Biochemist: This site puts a run of acidic side chains beside exposed tyrosines and strand backbone, so a binder has to deal with charge, aromatic surface and hydrogen bonding together. The target is an OB-fold nucleic acid binding protein, tRNA/helicase-type, from Methanohalobium, possibly a single domain of it.

Target: MAFSLALISYSLFSIDDESGYVVGNVTAVNEKGDKFAVTIEDAEGYYEDEIGNQAGFGVENFTIVETEIVMGKKLKVTYTEIDGKVSAIRIEKYGN

Starting nanobody: QVQLVESGGGLVQPGGSLRLSCAASGFTISTYRMGWYRQAPGKQRELVARFLRGGRIKYADSVKGRFTISGDNAKNTVYLQMNSLKPEDTAVYYCNARSPDPRNLYLIKVYWGQGTQVTVSS

Folding the sequences together gives this model.
């Protein structure tokens, strides 16, 4: 319990250059649905100079998923990176 | 064998200057996004300075105008020139290298140095 809360707290409250957000349309979802990619339209953090390129994310047990992850949908993905693994913290619909 | 080795830390009075070096081996610094981070006791690690694409540079607001990141590709070394040092700059300074994995977009290759202590005190 304490270990899980500490991990969640660290991931949820650690916003720096290893964390940020990406806005973009979904271009890939893996078969299990636990990894996806977007084409970057806007970003903060590591991806802020990657407009037009792709960013990939893992969906974890701690990920707050507020909308479906389906091909072509525009999402805002708040993410964290820990030891090279990029994980979504929150996935929400972007725009209307 | 990827390795980052920082040097140049030390004790300095307020208003002083230090130049940190980060010697890289096992990869070419021009192919990675290189940066400097710092961690003061009891605080989270924070960005100090990072190269961006196209020769641009991002600095933390707290160091802007006082610190300069630079690189020497021939020596495979990144530097941090720190001027007008303040007690709040006291921290362990880390060199960092990042590169996305093109086959696994949810993974980034991340390397850290061991860190070098900078202490700014009267």
């Amino acid at each position: 319990m304490a270990f899980s809360l500490a991990l969640i707290s660290y991931s949820l409250f650690s916003i720096d250059d290893e964390s940020g957000y990406v806005v973009g349309n979904v271009t890939a979802v893996n078969e299990k649905g636990d990894k996806f990619a977007v084409t970057i339209e806007d970003a903060e953090g590591y991806y802020e100079d990657e407009i037009g390129n792709q960013a990939g994310f893992g969906v974890e047990n701690f990920t707050i998923v507020e909308t479906e992850i389906v091909m072509g949908k525009k999402l805002k993905v708040t993410y964290t990176e820990i030891d090279g693994k990029v994980s979504a913290i929150r996935i929400e619909k972007y725009g209307n | 064998q990827v390795q980052l080795v920082e040097s140049g830390g030390g004790l300095v009075q307020p208003g002083g200057s230090l130049r940190l070096s980060c010697a890289a081996s096992g990869f070419t610094i021009s192919t990675y996004r290189m940066g400097w981070y710092r961690q003061a006791p009891g605080k989270q690690r924070e960005l100090v300075a990072r190269f961006l694409r196209g020769g641009r540079i991002k600095y933390a607001d707290s160091v802007k105008g006082r610190f300069t990141i630079s690189g020497d590709n021939a020596k495979n070394t990144v530097y941090l020139q720190m001027n007008s040092l303040k007690p709040e700059d006291t921290a362990v300074y880390y060199c960092n290298a990042r590169s996305p994995d093109p086959r696994n977009l949810y993974l980034i290759k991340v390397y850290w140095g061991q860190g070098t202590q900078v202490t700014v005190s009267s």

Structural biologist: All structures and binding changes here are computed predictions, not measurements. Numbering runs sequentially along each chain, with no antibody scheme. At the outset, the binder's CDR1 and CDR2 meet the target's acidic loop, E48, D49 and E50, while CDR3 lies against target Y46 and pairs its backbone with target G84 and V86. Each variant is compared with the parent, the best design so far.

Biochemist: What happens with R33→F, L52→R and Y106→W?

Structural biologist: Predicted affinity falls sharply, and the parent stays. In the parent, R33 forms a salt bridge with target E50, L52 touches target D49, and Y106 rests on target K35 and F57. The variant cannot be placed reliably. A lost charge pair or an oversized ring could be responsible, but neither is isolated.

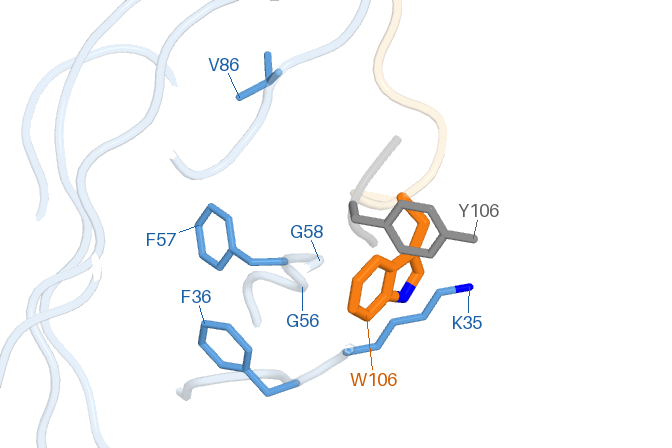
Y106→W near target K35, F57 and V86, with the old side chain gray, the new one orange and target residues blue. These views use one predicted model apiece and draw its polar contacts as dashes; the discussion ignores those that don't recur across predictions.

Biochemist: And R53→K, R98→Y and V110→N?

Structural biologist: This is expected to be a stronger binder, and it becomes the parent. In CDR3, V110 hardly reached the target, whereas N110 hydrogen-bonds to target Y46 and E81. Y98 still lies against Y46 but gives up the arginine's salt bridge to E81. In CDR2, K53 gains a hydrogen bond to the backbone of target D49 and loses the bridge to E50. The new hydrogen bonds plausibly help, though the whole binder also shifts.

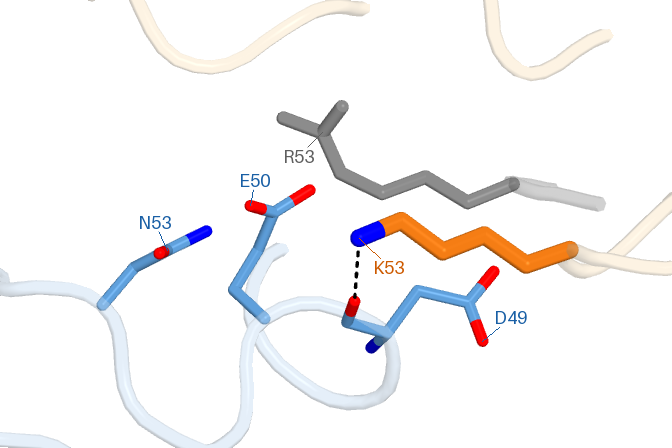
R53→K beside target D49, E50 and N53.

Biochemist: What about P100→V, Y106→A and N110→F?

Structural biologist: Predicted affinity drops steeply, and no dependable complex emerges. Alanine removes the ring that covered target K35, G56 and F57, phenylalanine cannot supply the hydrogen bonds of N110, and valine replaces a proline lying on target Y47 and E50. Any of these could contribute, and none is kept.

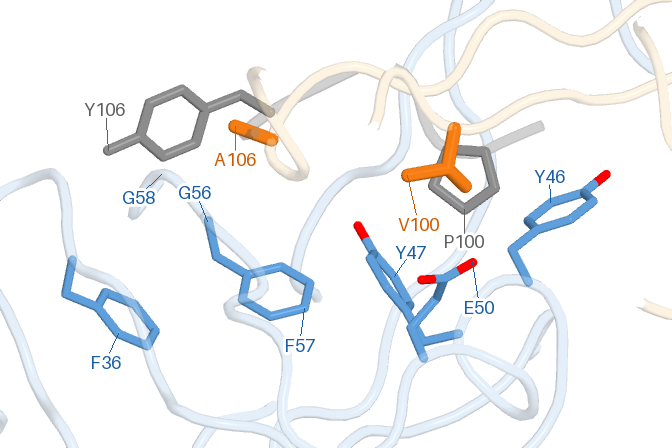
Y106→A and P100→V with target Y47, E50, G56 and F57.

Biochemist: How do K53→P, P100→R and N110→V fare?

Structural biologist: They give a weaker predicted binder. R100 gains a salt bridge to target E50 and a hydrogen bond to the backbone of target Q54. However, P53 nearly lets go of target D49, and V110 touches target Y46 and E81 without hydrogen bonding. The lost bonds seem to outweigh the gains.

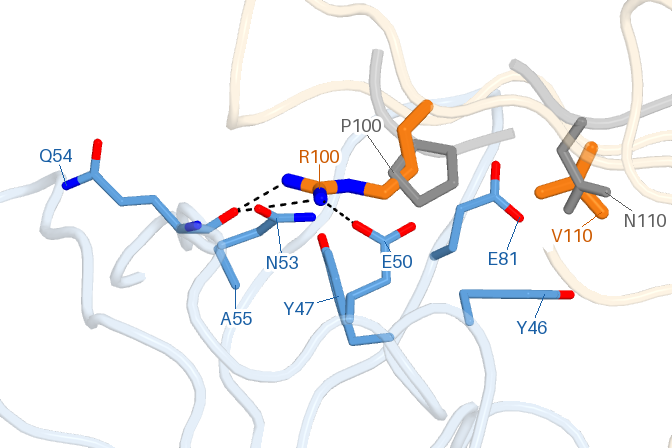
P100→R and N110→V with target Y46, E50, Q54 and E81.

Biochemist: Suppose the mutations are R50→K, P100→Y and Y106→F.

Structural biologist: Predicted affinity rises, and all three carry forward. Where the binder's R50 only grazed target E48, K50 forms a salt bridge with it and hydrogen-bonds to the backbone of target G45. Y100 keeps the proline's contacts with target Y47 and E50 and adds a hydrogen bond to the Q54 backbone. F106 preserves the tyrosine's contacts, suggesting that the hydroxyl is dispensable. The credit belongs to the set.

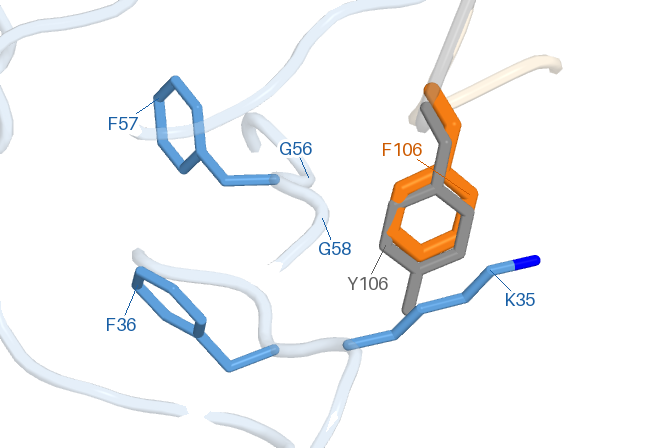
Y106→F against target K35, G56 and F57.

Biochemist: What do K53→R, Y98→L and I108→T do?

Structural biologist: The variant is expected to bind far more weakly, and its position is uncertain. The parent's I108 sits among target Y46, Y47, E81 and V86, with Y98 also against Y46. A small polar threonine and the loss of a ring may undermine that packing, although the change beside target D49 could matter too.

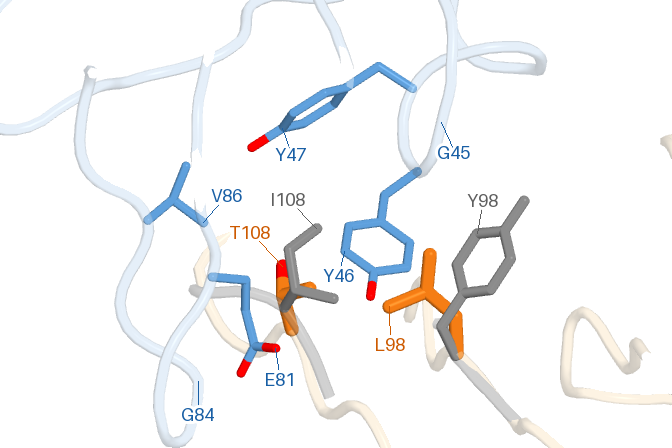
I108→T and Y98→L, overlaid on the parent's pose, with target Y46, Y47 and V86.

Biochemist: And R56→P, Y98→N and N110→G?

Structural biologist: Predicted affinity falls a long way, leaving no trustworthy structure. These mutations remove the side chains that paired with target D49, lay against target Y46, and hydrogen-bonded to Y46 and E81. Proline and glycine may also alter the shapes of the loops.

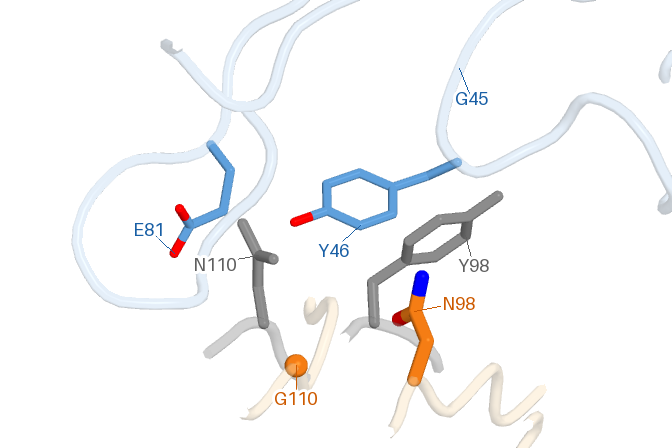
N110→G and Y98→N near target G45, Y46 and E81.

Biochemist: How about Y98→E, L107→I and I108→K?

Structural biologist: A much weaker binder is expected, again without a reliable placement. L107 had little contact to lose, so suspicion falls on the two charges introduced where the parent presses uncharged side chains against target Y46.

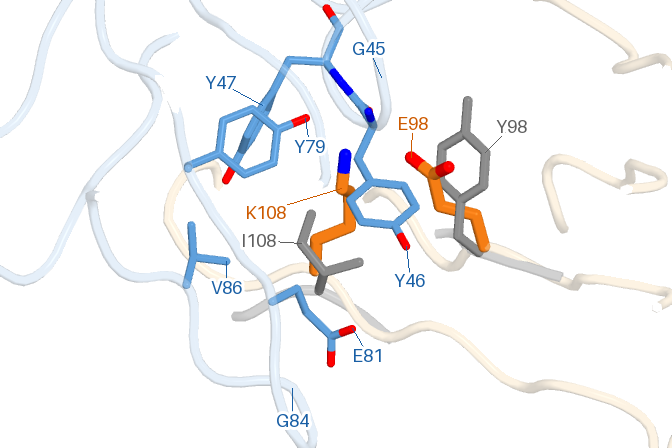
I108→K and Y98→E, overlaid on the parent's pose, with target Y46, Y47, E81 and V86.

Biochemist: What does I108→K do alone?

Structural biologist: It is enough to make predicted affinity fall sharply and leave the binding mode unresolved. Isoleucine fits against the target's two tyrosines and V86 while its backbone bonds to target G84. Burying a charged amine there probably costs more than nearby target E81 can repay.

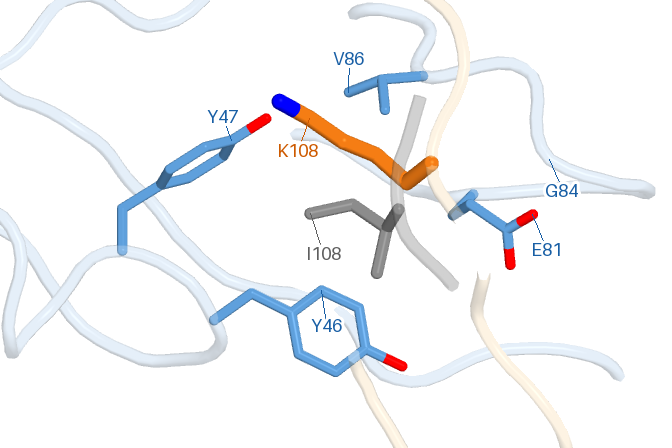
I108→K among target Y46, Y47, E81, G84 and V86.

Biochemist: What about F106→I, L107→V and I108→L?

Structural biologist: Modelled affinity falls heavily. None of the three positions holds a stable contact, and the backbone hydrogen bonds to target G84 and V86 disappear. All the replacements are hydrophobic, so this stretch of CDR3 appears to need particular shapes as well as nonpolar surface.

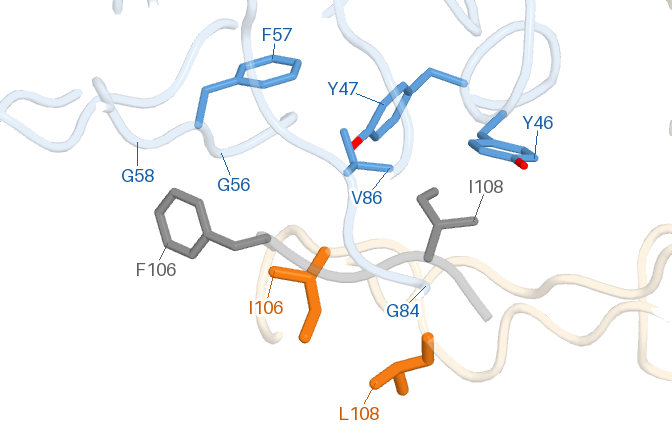
F106→I and I108→L with target Y46, Y47, F57 and V86.

Biochemist: And F106→I by itself?

Structural biologist: That too is expected to be a far weaker binder. I106 still touches target K35, G56 and F57 and keeps the backbone bond to V86, so its own contacts don't explain the drop. Nearby, binder P102 and L105 lose contact with target N53 and A55, while other contacts form. A flat ring may seat the loop better than a branched side chain does.

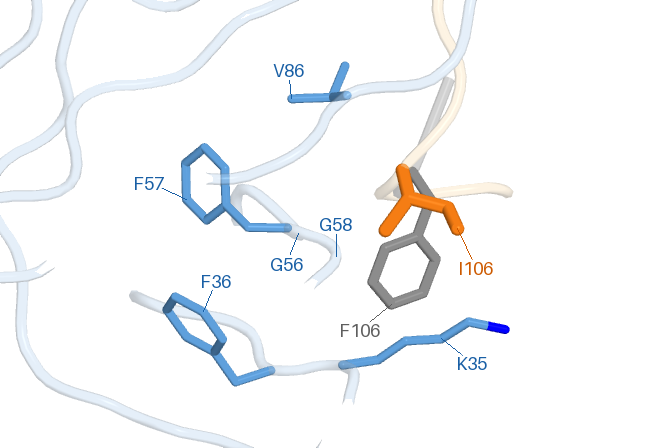
F106→I beside target K35, G56, F57 and V86.

Biochemist: What comes of L107→Y?

Structural biologist: Predicted affinity rises, making this the new parent. Leucine only brushed the target, whereas tyrosine lies against target G84 and K85. Its broad ring probably makes use of an underused surface between the binder's F106 and I108. Other contacts adjust too, with binder K50 and L52 settling against target E48.

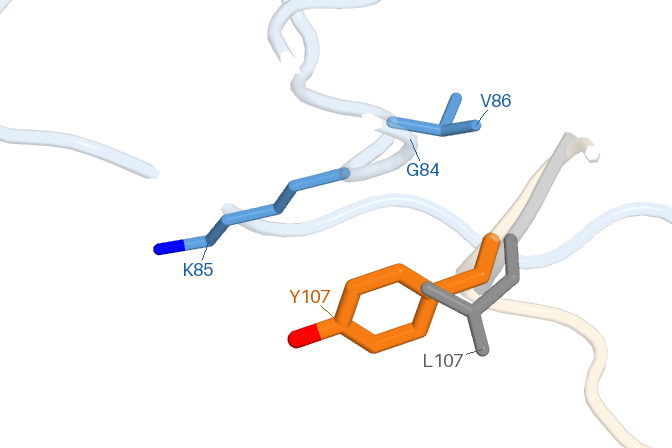
L107→Y alongside target G84, K85 and V86.

Biochemist: What about R56→S?

Structural biologist: Predicted affinity is essentially unchanged, and the parent keeps R56. Serine loses the salt bridge to target D49 and makes no lasting contact in its place. That bridge may be redundant because the binder's R33 and K53 also engage D49.

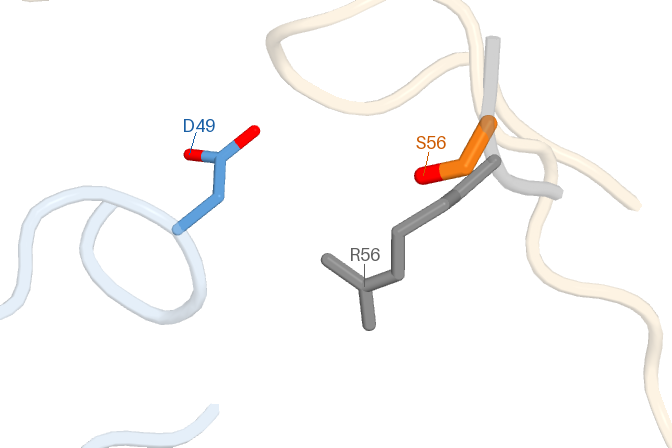
R56→S near target D49.

Biochemist: And N110→K?

Structural biologist: Expected affinity falls. Lysine keeps a hydrogen bond to target Y46 and forms a salt bridge with target E81, but no longer packs against the Y46 side of the site. Binder K50 also loosens against target E48. The compact amide seems to fit better than a longer side chain, even one of complementary charge.

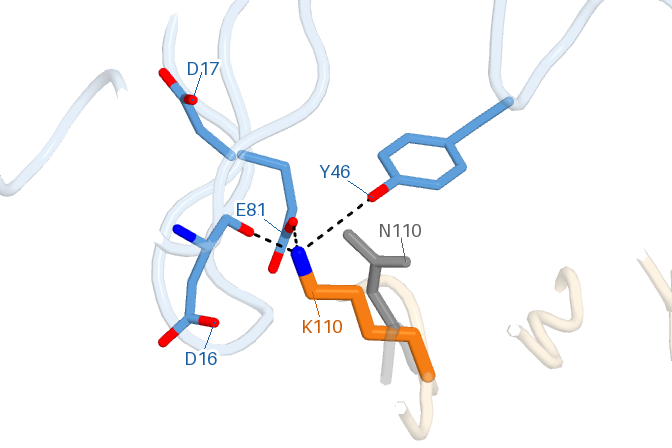
N110→K with target D16, D17, Y46 and E81.

Biochemist: How do K53→P, F106→Y and Y107→I turn out?

Structural biologist: The prediction is a much weaker binder with no well-defined complex. Proline lacks both the backbone NH and the amine that lysine offers near target D49, and isoleucine removes the ring from target G84 and K85. Earlier parents accommodated Y106, so the other two mutations are likelier causes.

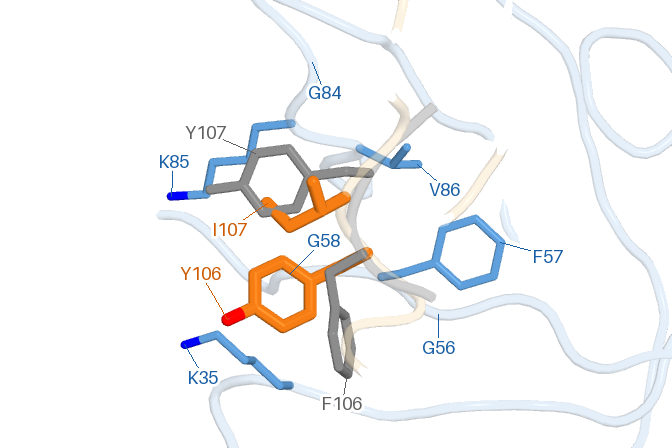
F106→Y and Y107→I with target K35, F57, G84 and K85.

Biochemist: What happens with R33→Y, K50→R and F51→Y?

Structural biologist: Predicted affinity goes down. Y33 touches target D49 but cannot keep the salt bridge. R50 retains its polar bonds to target G45 and E48 while losing the close packing on E48. Binder position 51 has no consistent target contact with either ring, so any effect there is probably indirect.

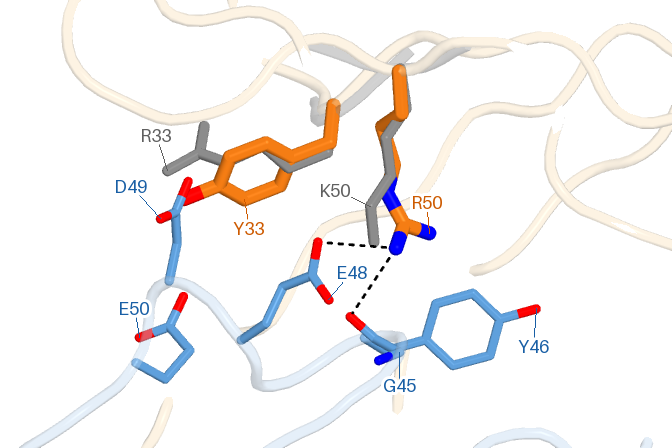
K50→R and R33→Y near target G45, E48 and D49.

Biochemist: And L52→K, F106→Q and N110→K?

Structural biologist: This variant is expected to bind much more weakly. K52 touches target E48 and D49 as leucine did, gaining no salt bridge, while binder K50 and K53 lose hydrogen bonds to the target backbone. Q106 stays paired with target V86 but loses contact with K35. K110 was unfavorable alone, and losing the ring at 106 plausibly adds to the cost.

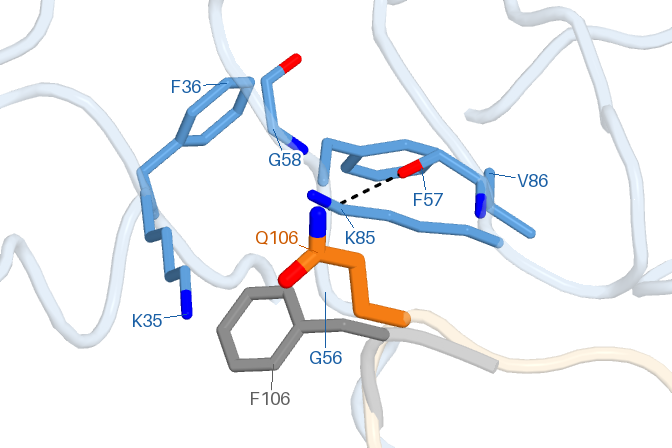
F106→Q among target K35, G56, F57, K85 and V86.

Biochemist: What about F51→Y, Y98→R and Y107→F?

Structural biologist: Computed affinity falls substantially, so the parent stands. R98 regains the salt bridge to target E81, but F107 loses contact with target K85, and binder K50 and L52 no longer pack against target E48. K50 also loses its bond to target G45, and Y51 stays off the interface. The cause isn't isolated, but the extra salt bridge does not rescue the variant.

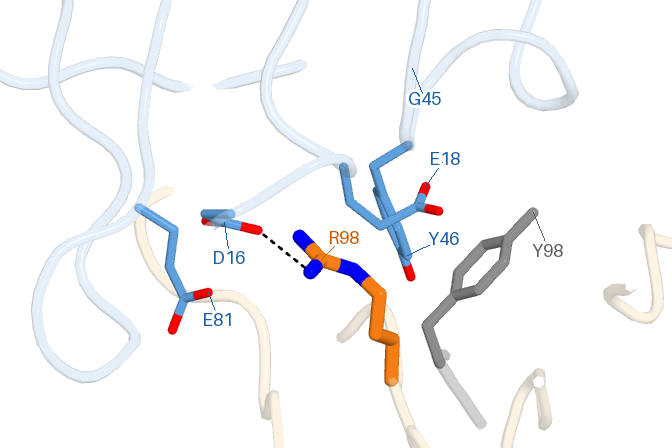
Y98→R near target D16, E18, Y46 and E81.

Biochemist: Which design comes out best overall?

Structural biologist: The one carrying R50→K, R53→K, R98→Y, P100→Y, Y106→F, L107→Y and V110→N. It is expected to be a far stronger binder than the starting nanobody, and its interface is predicted with confidence.

Its sequence: QVQLVESGGGLVQPGGSLRLSCAASGFTISTYRMGWYRQAPGKQRELVAKFLKGGRIKYADSVKGRFTISGDNAKNTVYLQMNSLKPEDTAVYYCNAYSYDPRNLFYIKNYWGQGTQVTVSS

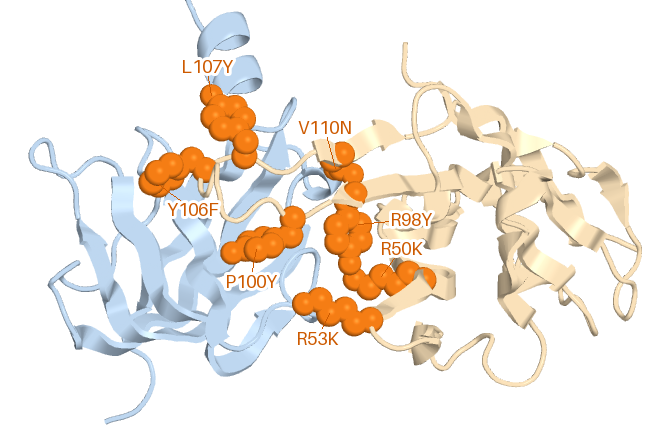
The final complex, with the target pale blue, the binder pale orange and side chains that differ from the start as orange spheres.

Biochemist: So what does this target want from a binder?

Structural biologist: The predictions favor a CDR3 whose backbone pairs with target G56, V86 and G84 through binder positions 105, 106 and 108, supported by well-fitting side chains. Single mutations give the clearest evidence: phenylalanine over isoleucine at 106, tyrosine over leucine at 107, isoleucine over lysine at 108, and asparagine over lysine at 110. Binder Y98 and Y100 against target Y46 and Y47 also appear favorable, though each arrives with other mutations.

At the acidic loop, the favored binder offers positive charges and hydrogen bond donors, with R33, K50, K53 and K58 meeting target E48, D49 and E50. The charge on binder R56 appears optional.

The predictions argue against putting lysine at 108 or removing the ring at 106 and, less directly, against proline at 53 or losing the hydrogen bonds at 110. Even on this acidic site, an added salt bridge does not ensure higher predicted affinity when it comes at the expense of packing or backbone hydrogen bonds.